# Changing a minibinder against isochorismatase

The binder covers a mostly helical surface of an isochorismatase from Pseudomonadota, where nonpolar side chains lie among polar and charged ones. In the starting design, the binder's third and fourth helices make the contact. All structures and binding outcomes here are computed predictions, and none comes from an experiment.

Target sequence: MTTTPSPILTLERMREDIAKVLHEDASEIRDDDNLIDLGLDSIRAMTLLTRWREAGAHIDFADMAQRPELGYWWRLVRDGLPQN

Starting binder: PDELLREIIEIAREFLPDEDIERAVRRYESAREAGLKPPREGYEFFAMHLVDDVIRRLKDALGGGDGEEDKRLITSAATRLARKLSRLIRRYYN

Here is the predicted structure of the unmutated complex.
């Protein structure tokens, strides 16, 4: 039995998480959509942030507010946040 | 002592009138007394509620805020507040 190493969090996992809190299909969430325009408020955004931090992501609410776009958030998660 | 709450309020005064801040503080204090969140996460949720209040206020002032220039202005203000509050909270808990 082998455990397949894989990213704790992926772009598609984040898309599915966003779609779930918005009650939309994941296919409706494009990487460059403005998520505030799609109805993502700060409460739901903090829910996602908490979940993604539990999955090991280094992302902060200020970064999410800067550009409320899945593609931007994924690049931050993939690339990591600066320490300190 | 709630020194962090005072500092958050002081930063928020740059972006919101006192009556909006007072309402947000009462909401935060009620949730805190109910013991529903750890202290750091409670401040982070409070900070994001203040950011939402700034966004809502600016949308109202801009007649909906639907233009691309309007969205950039709103995002800029929200980001400035969010960055200031995030930096403050991190310093307090790190």

Each mutant makes one change to the current lead, the best binder so far, and is compared with it.

## p.Asp52Phe

Binder Asp52, in helix 3, rests against target Ser42. What happens when it becomes phenylalanine?

Predicted affinity is much higher, and this mutant becomes the current lead. The ring meets target Ile36, Asp41, Ser42 and Ala45, while binder His49 gains a hydrogen bond to target Ser42. Phenylalanine probably fills available space and removes a negative charge from an acidic neighborhood.

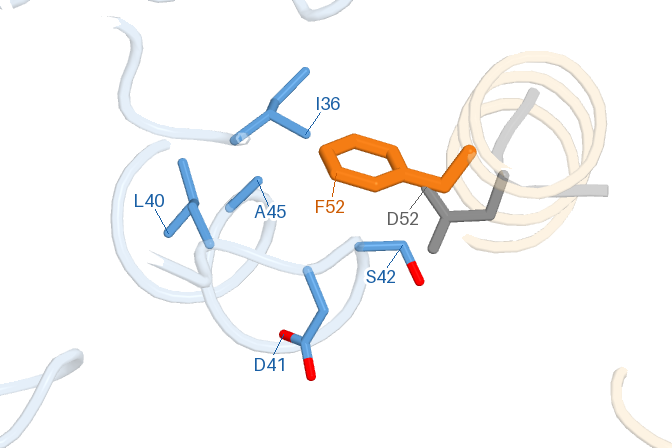
The p.Asp52Phe change, with the old side chain gray, the new one orange, and target Ile36, Leu40, Asp41, Ser42 and Ala45 blue. The close-ups each come from a single predicted structure, whose polar contacts are dashed; a bond that most other predictions lack is treated as absent in the text.

## p.Met48Leu

How does leucine fare in place of binder Met48, a helix 3 residue touching target Ser42, Met46 and Phe61?

Predicted affinity is about the same, so methionine stays. Leucine keeps target Met46 and Phe61 and trades Ser42 for Ala45, although binder His49 loses some packing. A similarly sized nonpolar side chain seems to serve equally well.

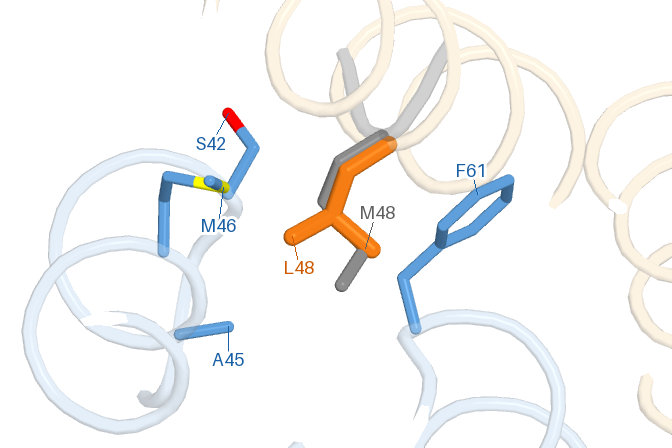
The p.Met48Leu change beside target Ser42, Ala45, Met46 and Phe61.

## p.Ala31Val

Binder Ala31, in helix 2, has no lasting contact with the target. What does valine do there?

It leaves predicted affinity essentially unchanged and is not kept. Valine makes no steady contact either, which likely explains the indifference.

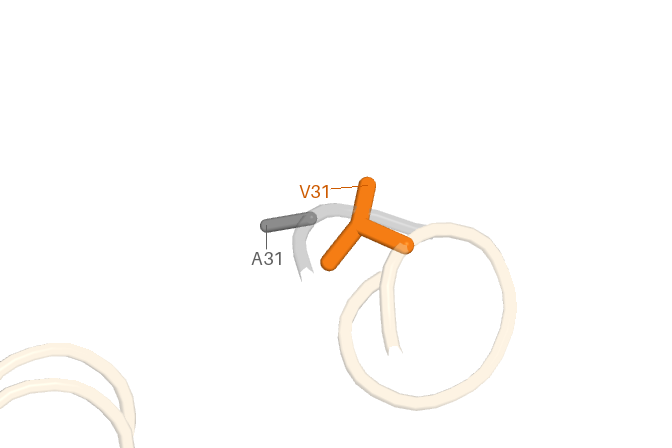
The p.Ala31Val change, with no target residue near enough to draw.

## p.Phe52Val

Binder Phe52 lies against target Ile36, Asp41, Ser42 and Ala45. What follows if valine takes this helix 3 position?

The mutant has much lower predicted affinity, and phenylalanine remains. The binder can no longer be placed reliably on the target, so its contacts cannot be read. Valine is presumably too short to cover the patch, and its branching also suits helices less well.

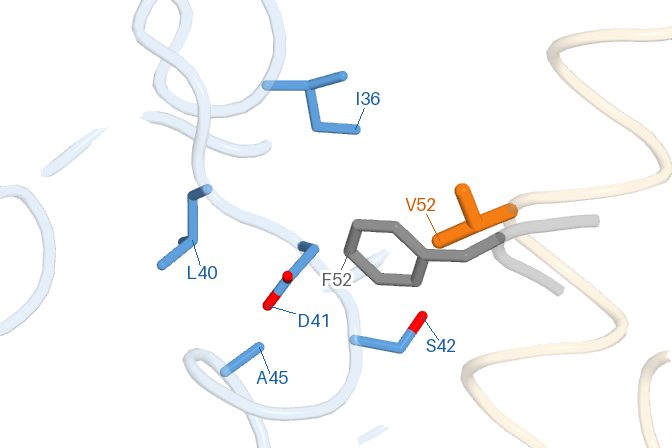
The p.Phe52Val change with target Ile36, Leu40, Asp41, Ser42 and Ala45.

## p.Thr79Leu

In helix 4, binder Thr79 leans on target Gln66. How does leucine compare?

Predicted affinity is far lower, so threonine is retained. Leucine still touches Gln66, but binder Arg83 loses its hydrogen bond to that residue and its salt bridge with target Asp63. The larger, nonpolar side chain may disturb this polar network.

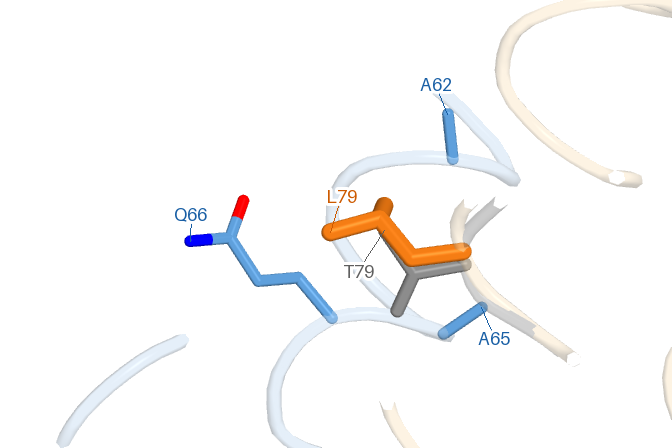
The p.Thr79Leu change near target Ala62, Ala65 and Gln66.

## p.Leu85Trp

What if binder Leu85, which contacts target Phe61 from helix 4, becomes tryptophan?

The change is dropped, as predicted affinity comes out much lower. Tryptophan only grazes Phe61, suggesting that its broad ring cannot settle where leucine fits.

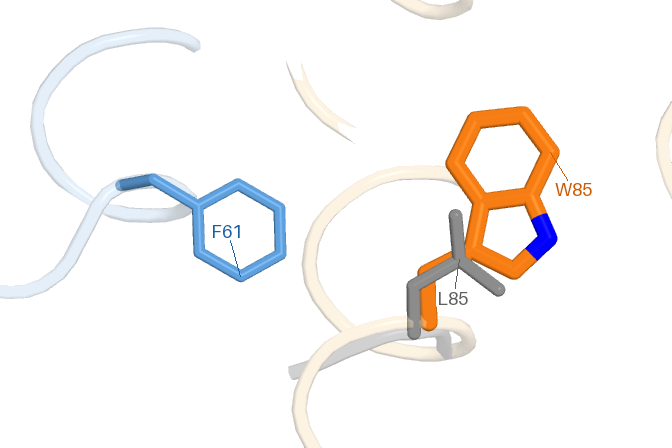
The p.Leu85Trp change next to target Phe61.

## p.Lys37Phe

Binder Lys37 sits in a loop and makes no consistent target contact. What comes of putting phenylalanine there?

Much higher predicted affinity makes this mutant the current lead. The ring reaches target Met46, as do binder Glu41 and Glu44, although a few contacts elsewhere lapse, including binder Leu85 with target Phe61. Enclosing the nonpolar methionine more fully probably outweighs those losses.

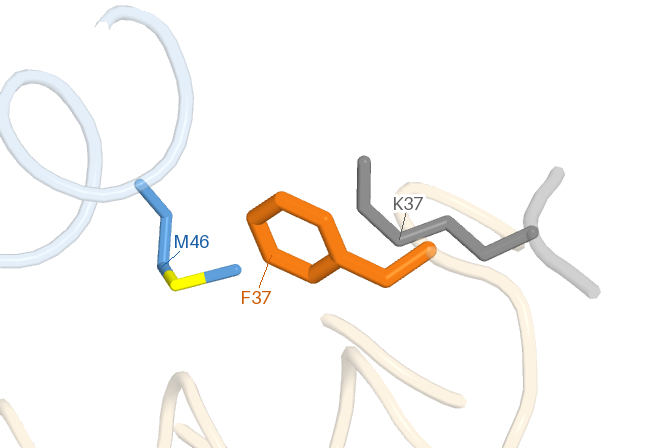
The p.Lys37Phe change beside target Met46.

## p.Arg90Lys

Binder Arg90, in helix 4, forms a salt bridge with target Asp60. What is the effect of lysine?

Predicted affinity hardly moves, and arginine stays. Lysine keeps the positive charge but only brushes Asp60, hinting that the bridge contributes little.

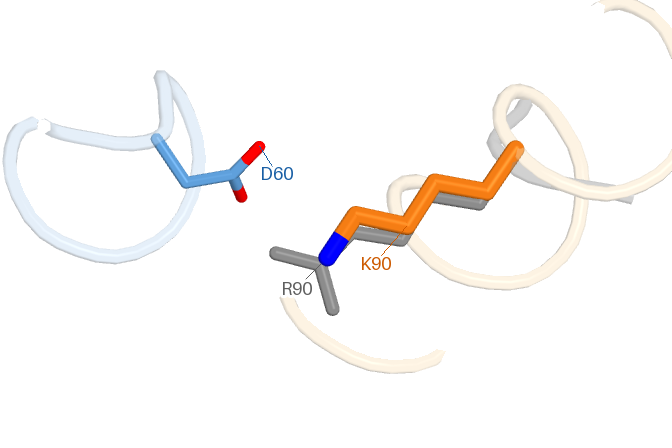
The p.Arg90Lys change near target Asp60.

## p.Arg90Ile

And if the same binder Arg90, paired with target Asp60, becomes isoleucine?

Predicted affinity is again about level, and the current lead stands. Isoleucine has neither a charge nor a stable target contact. The salt bridge appears dispensable, perhaps because water competes for both partners.

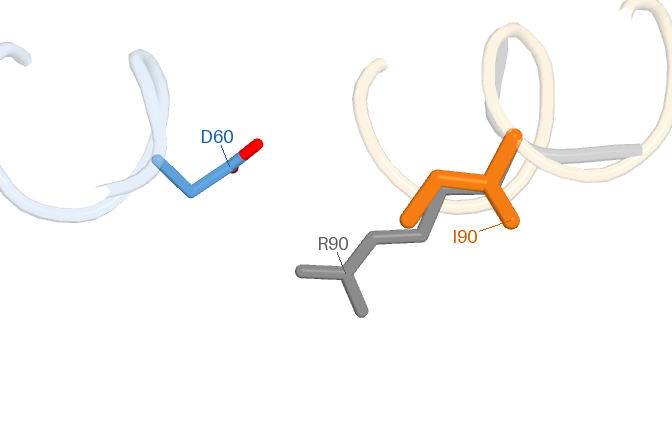
The p.Arg90Ile change with target Asp60.

## p.Val51Glu

Binder Val51, in helix 3, sits against target Ala65. How does the design respond to glutamate?

Its predicted affinity is far lower, so valine is kept. Glutamate still meets Ala65, but binder Phe52 loses that contact, and binder Thr75 and Ala78 part from target Arg67 and Gln66, respectively. Burying a charge against a methyl group is likely costly and may unsettle the neighbors.

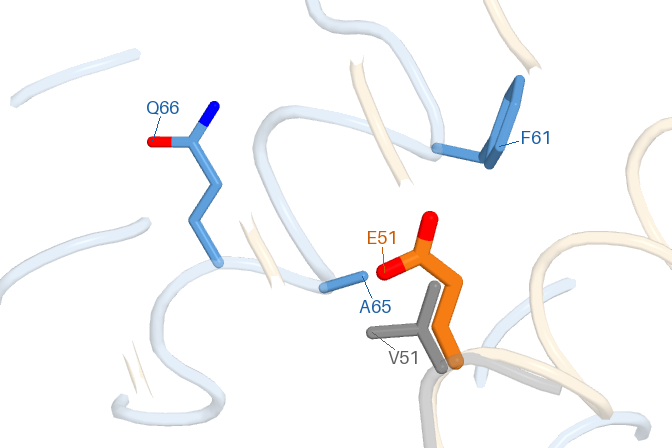
The p.Val51Glu change among target Phe61, Ala65 and Gln66.

## p.Phe37Ser

From its loop, binder Phe37 touches target Met46. What happens with serine instead?

Predicted affinity is much lower, and phenylalanine holds its place. Serine finds no steady partner, and binder Glu41 and Glu44 also lose target Met46. Together with the lysine comparison, this suggests that the position needs a large nonpolar surface.

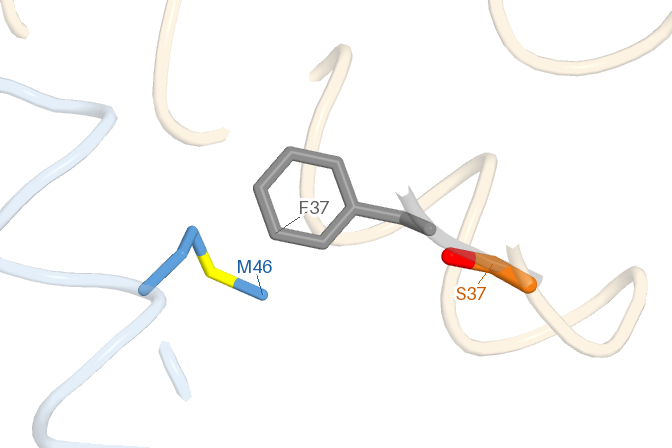
The p.Phe37Ser change near target Met46.

## p.Met48Trp

Binder Met48 now nestles against target Ala45, Met46 and Phe61. What does tryptophan do at this helix 3 site?

It gives far lower predicted affinity and is set aside. The ring keeps those partners and adds target Leu49, Met64, Ala65 and Trp73, so the contacts alone do not explain the result. Since leucine is tolerated, crowding by the bulkier ring is a plausible cause.

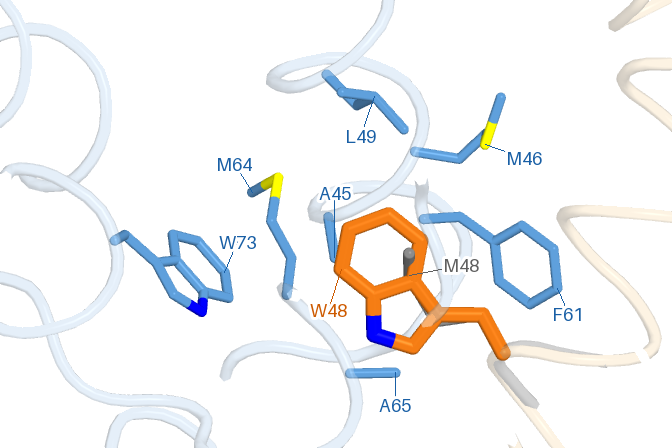
The p.Met48Trp change amid target Ala45, Met46, Leu49, Phe61, Met64, Ala65 and Trp73.

## p.Glu41Phe

How does phenylalanine perform in place of binder Glu41, which lies along target Met46 from helix 3?

Predicted affinity is much lower, so glutamate remains. The new ring merely skims target Met46 and Arg53, and binder Phe37 loses its contact with that methionine. The two rings may compete for space.

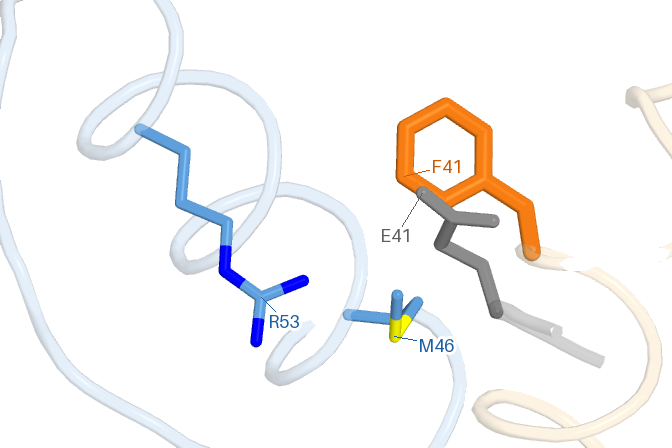
The p.Glu41Phe change beside target Met46 and Arg53.

## p.Glu44Asn

Binder Glu44, in helix 3, touches target Met46 and Phe61, forms a salt bridge with target Arg53, and lies near the like-charged target Asp60. What does asparagine bring?

The result is much lower predicted affinity, and glutamate stays. Asparagine retains only target Phe61. Binder Ser86 also loses its hydrogen bond to target Asp60, and binder Ile89 leaves target Phe61. Losing both reach and the salt bridge apparently outweighs any relief from charge repulsion.

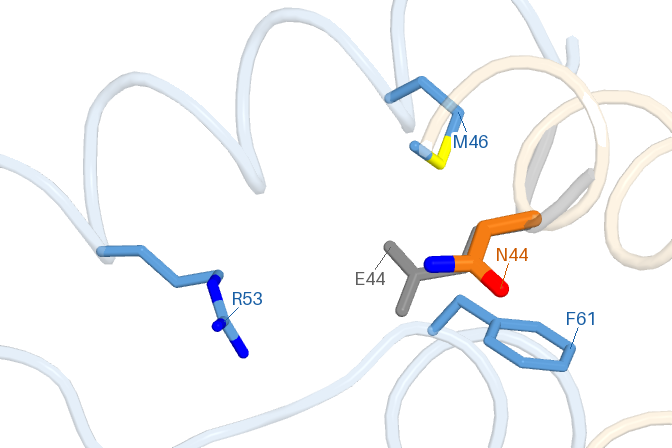
The p.Glu44Asn change with target Met46, Arg53 and Phe61.

## p.Phe52Leu

In the current lead, binder Phe52 spans target Ile36, Asp41, Ser42, Ala45, Ala65 and Pro68. How does leucine do here?

Predicted affinity is lower, so the ring is retained. Leucine reaches only target Ile36, Asp41 and Ser42, and binder Met48 loses target Met46. The setback is milder than with valine, consistent with this site rewarding broad nonpolar coverage.

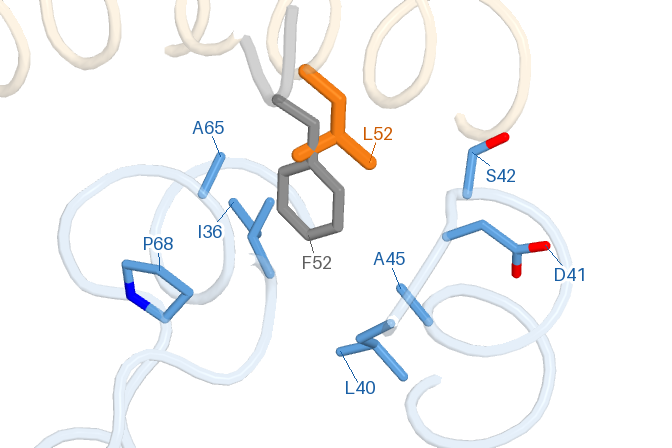
The p.Phe52Leu change among target Ile36, Leu40, Asp41, Ser42, Ala45, Ala65 and Pro68.

## p.Phe45Met

Binder Phe45, in helix 3, contacts target Ser42, Ile43 and Met46. What if it becomes methionine?

Predicted affinity is higher, and the mutant takes over as the current lead. Methionine keeps the same partners, while binder Arg27 and Leu36 gain target Ile43 and binder Met48 gains target Met64. Binder His49 loses its hydrogen bond to target Ser42, and binder Phe52 loses target Pro68. The flexible chain may let its neighbors settle closer overall.

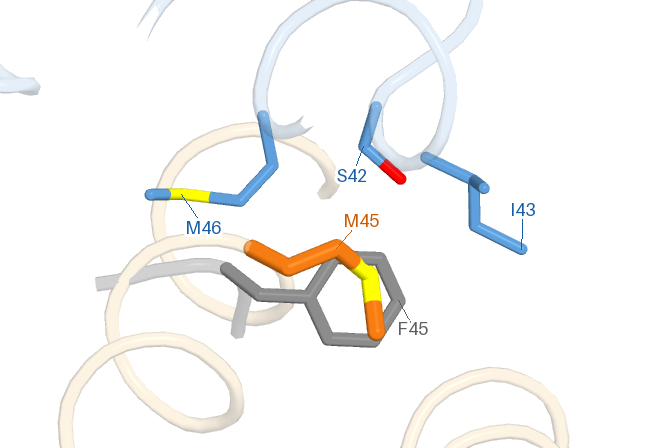
The p.Phe45Met change beside target Ser42, Ile43 and Met46.

## p.Glu44Phe

Binder Glu44 still pairs with target Arg53 and touches target Met46 and Phe61, close to target Asp60. How does phenylalanine fare in this part of helix 3?

With lower predicted affinity, it is not carried forward. The ring preserves the packing against target Met46 and Phe61, but the salt bridge disappears, as does the hydrogen bond from binder Ser86 to target Asp60. Retained packing may explain why the penalty is smaller than with asparagine.

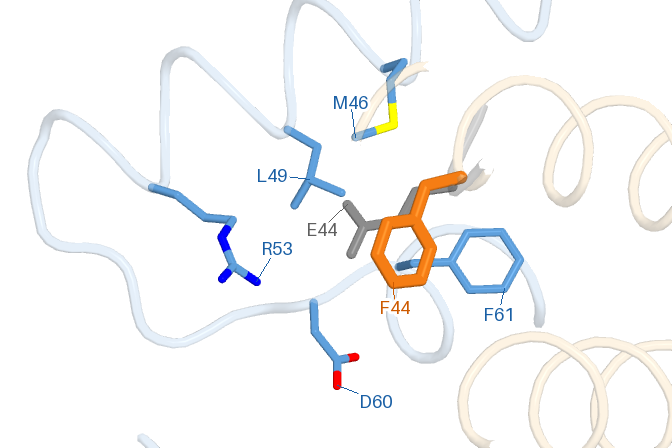
The p.Glu44Phe change near target Met46, Leu49, Arg53, Asp60 and Phe61.

## Which design comes out best?

The best design combines p.Asp52Phe, p.Lys37Phe and p.Phe45Met. Its predicted affinity is much higher than that of the starting binder, and its interface is modelled with confidence.

Final binder: PDELLREIIEIAREFLPDEDIERAVRRYESAREAGLFPPREGYEMFAMHLVFDVIRRLKDALGGGDGEEDKRLITSAATRLARKLSRLIRRYYN

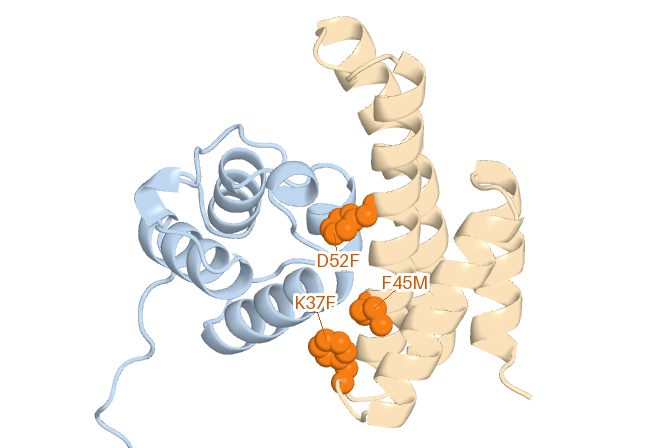
The final complex, with the target pale blue, the binder pale orange, and side chains that differ from the start as orange spheres.

## What does this target want from a binder?

The predictions favor well-fitted nonpolar cover over target Ile36, Ile43, Met46, Phe61 and Ala65. On the binder, that means phenylalanine at positions 37 and 52, methionine at 45, methionine or leucine at 48, and valine at 51. They also favor keeping binder Glu44 opposite target Arg53, binder Glu41 along target Met46, and binder Thr79 beside target Gln66. Binder positions 31 and 90 tolerate the changes tried.

The predictions argue against shrinking binder positions 37 or 52, putting a negative charge at 51 or 52, or removing the one at 44. They also disfavor the bulkier side chains tried at 41, 48, 79 and 85, even when, as at 48, the larger residue touches more of the target.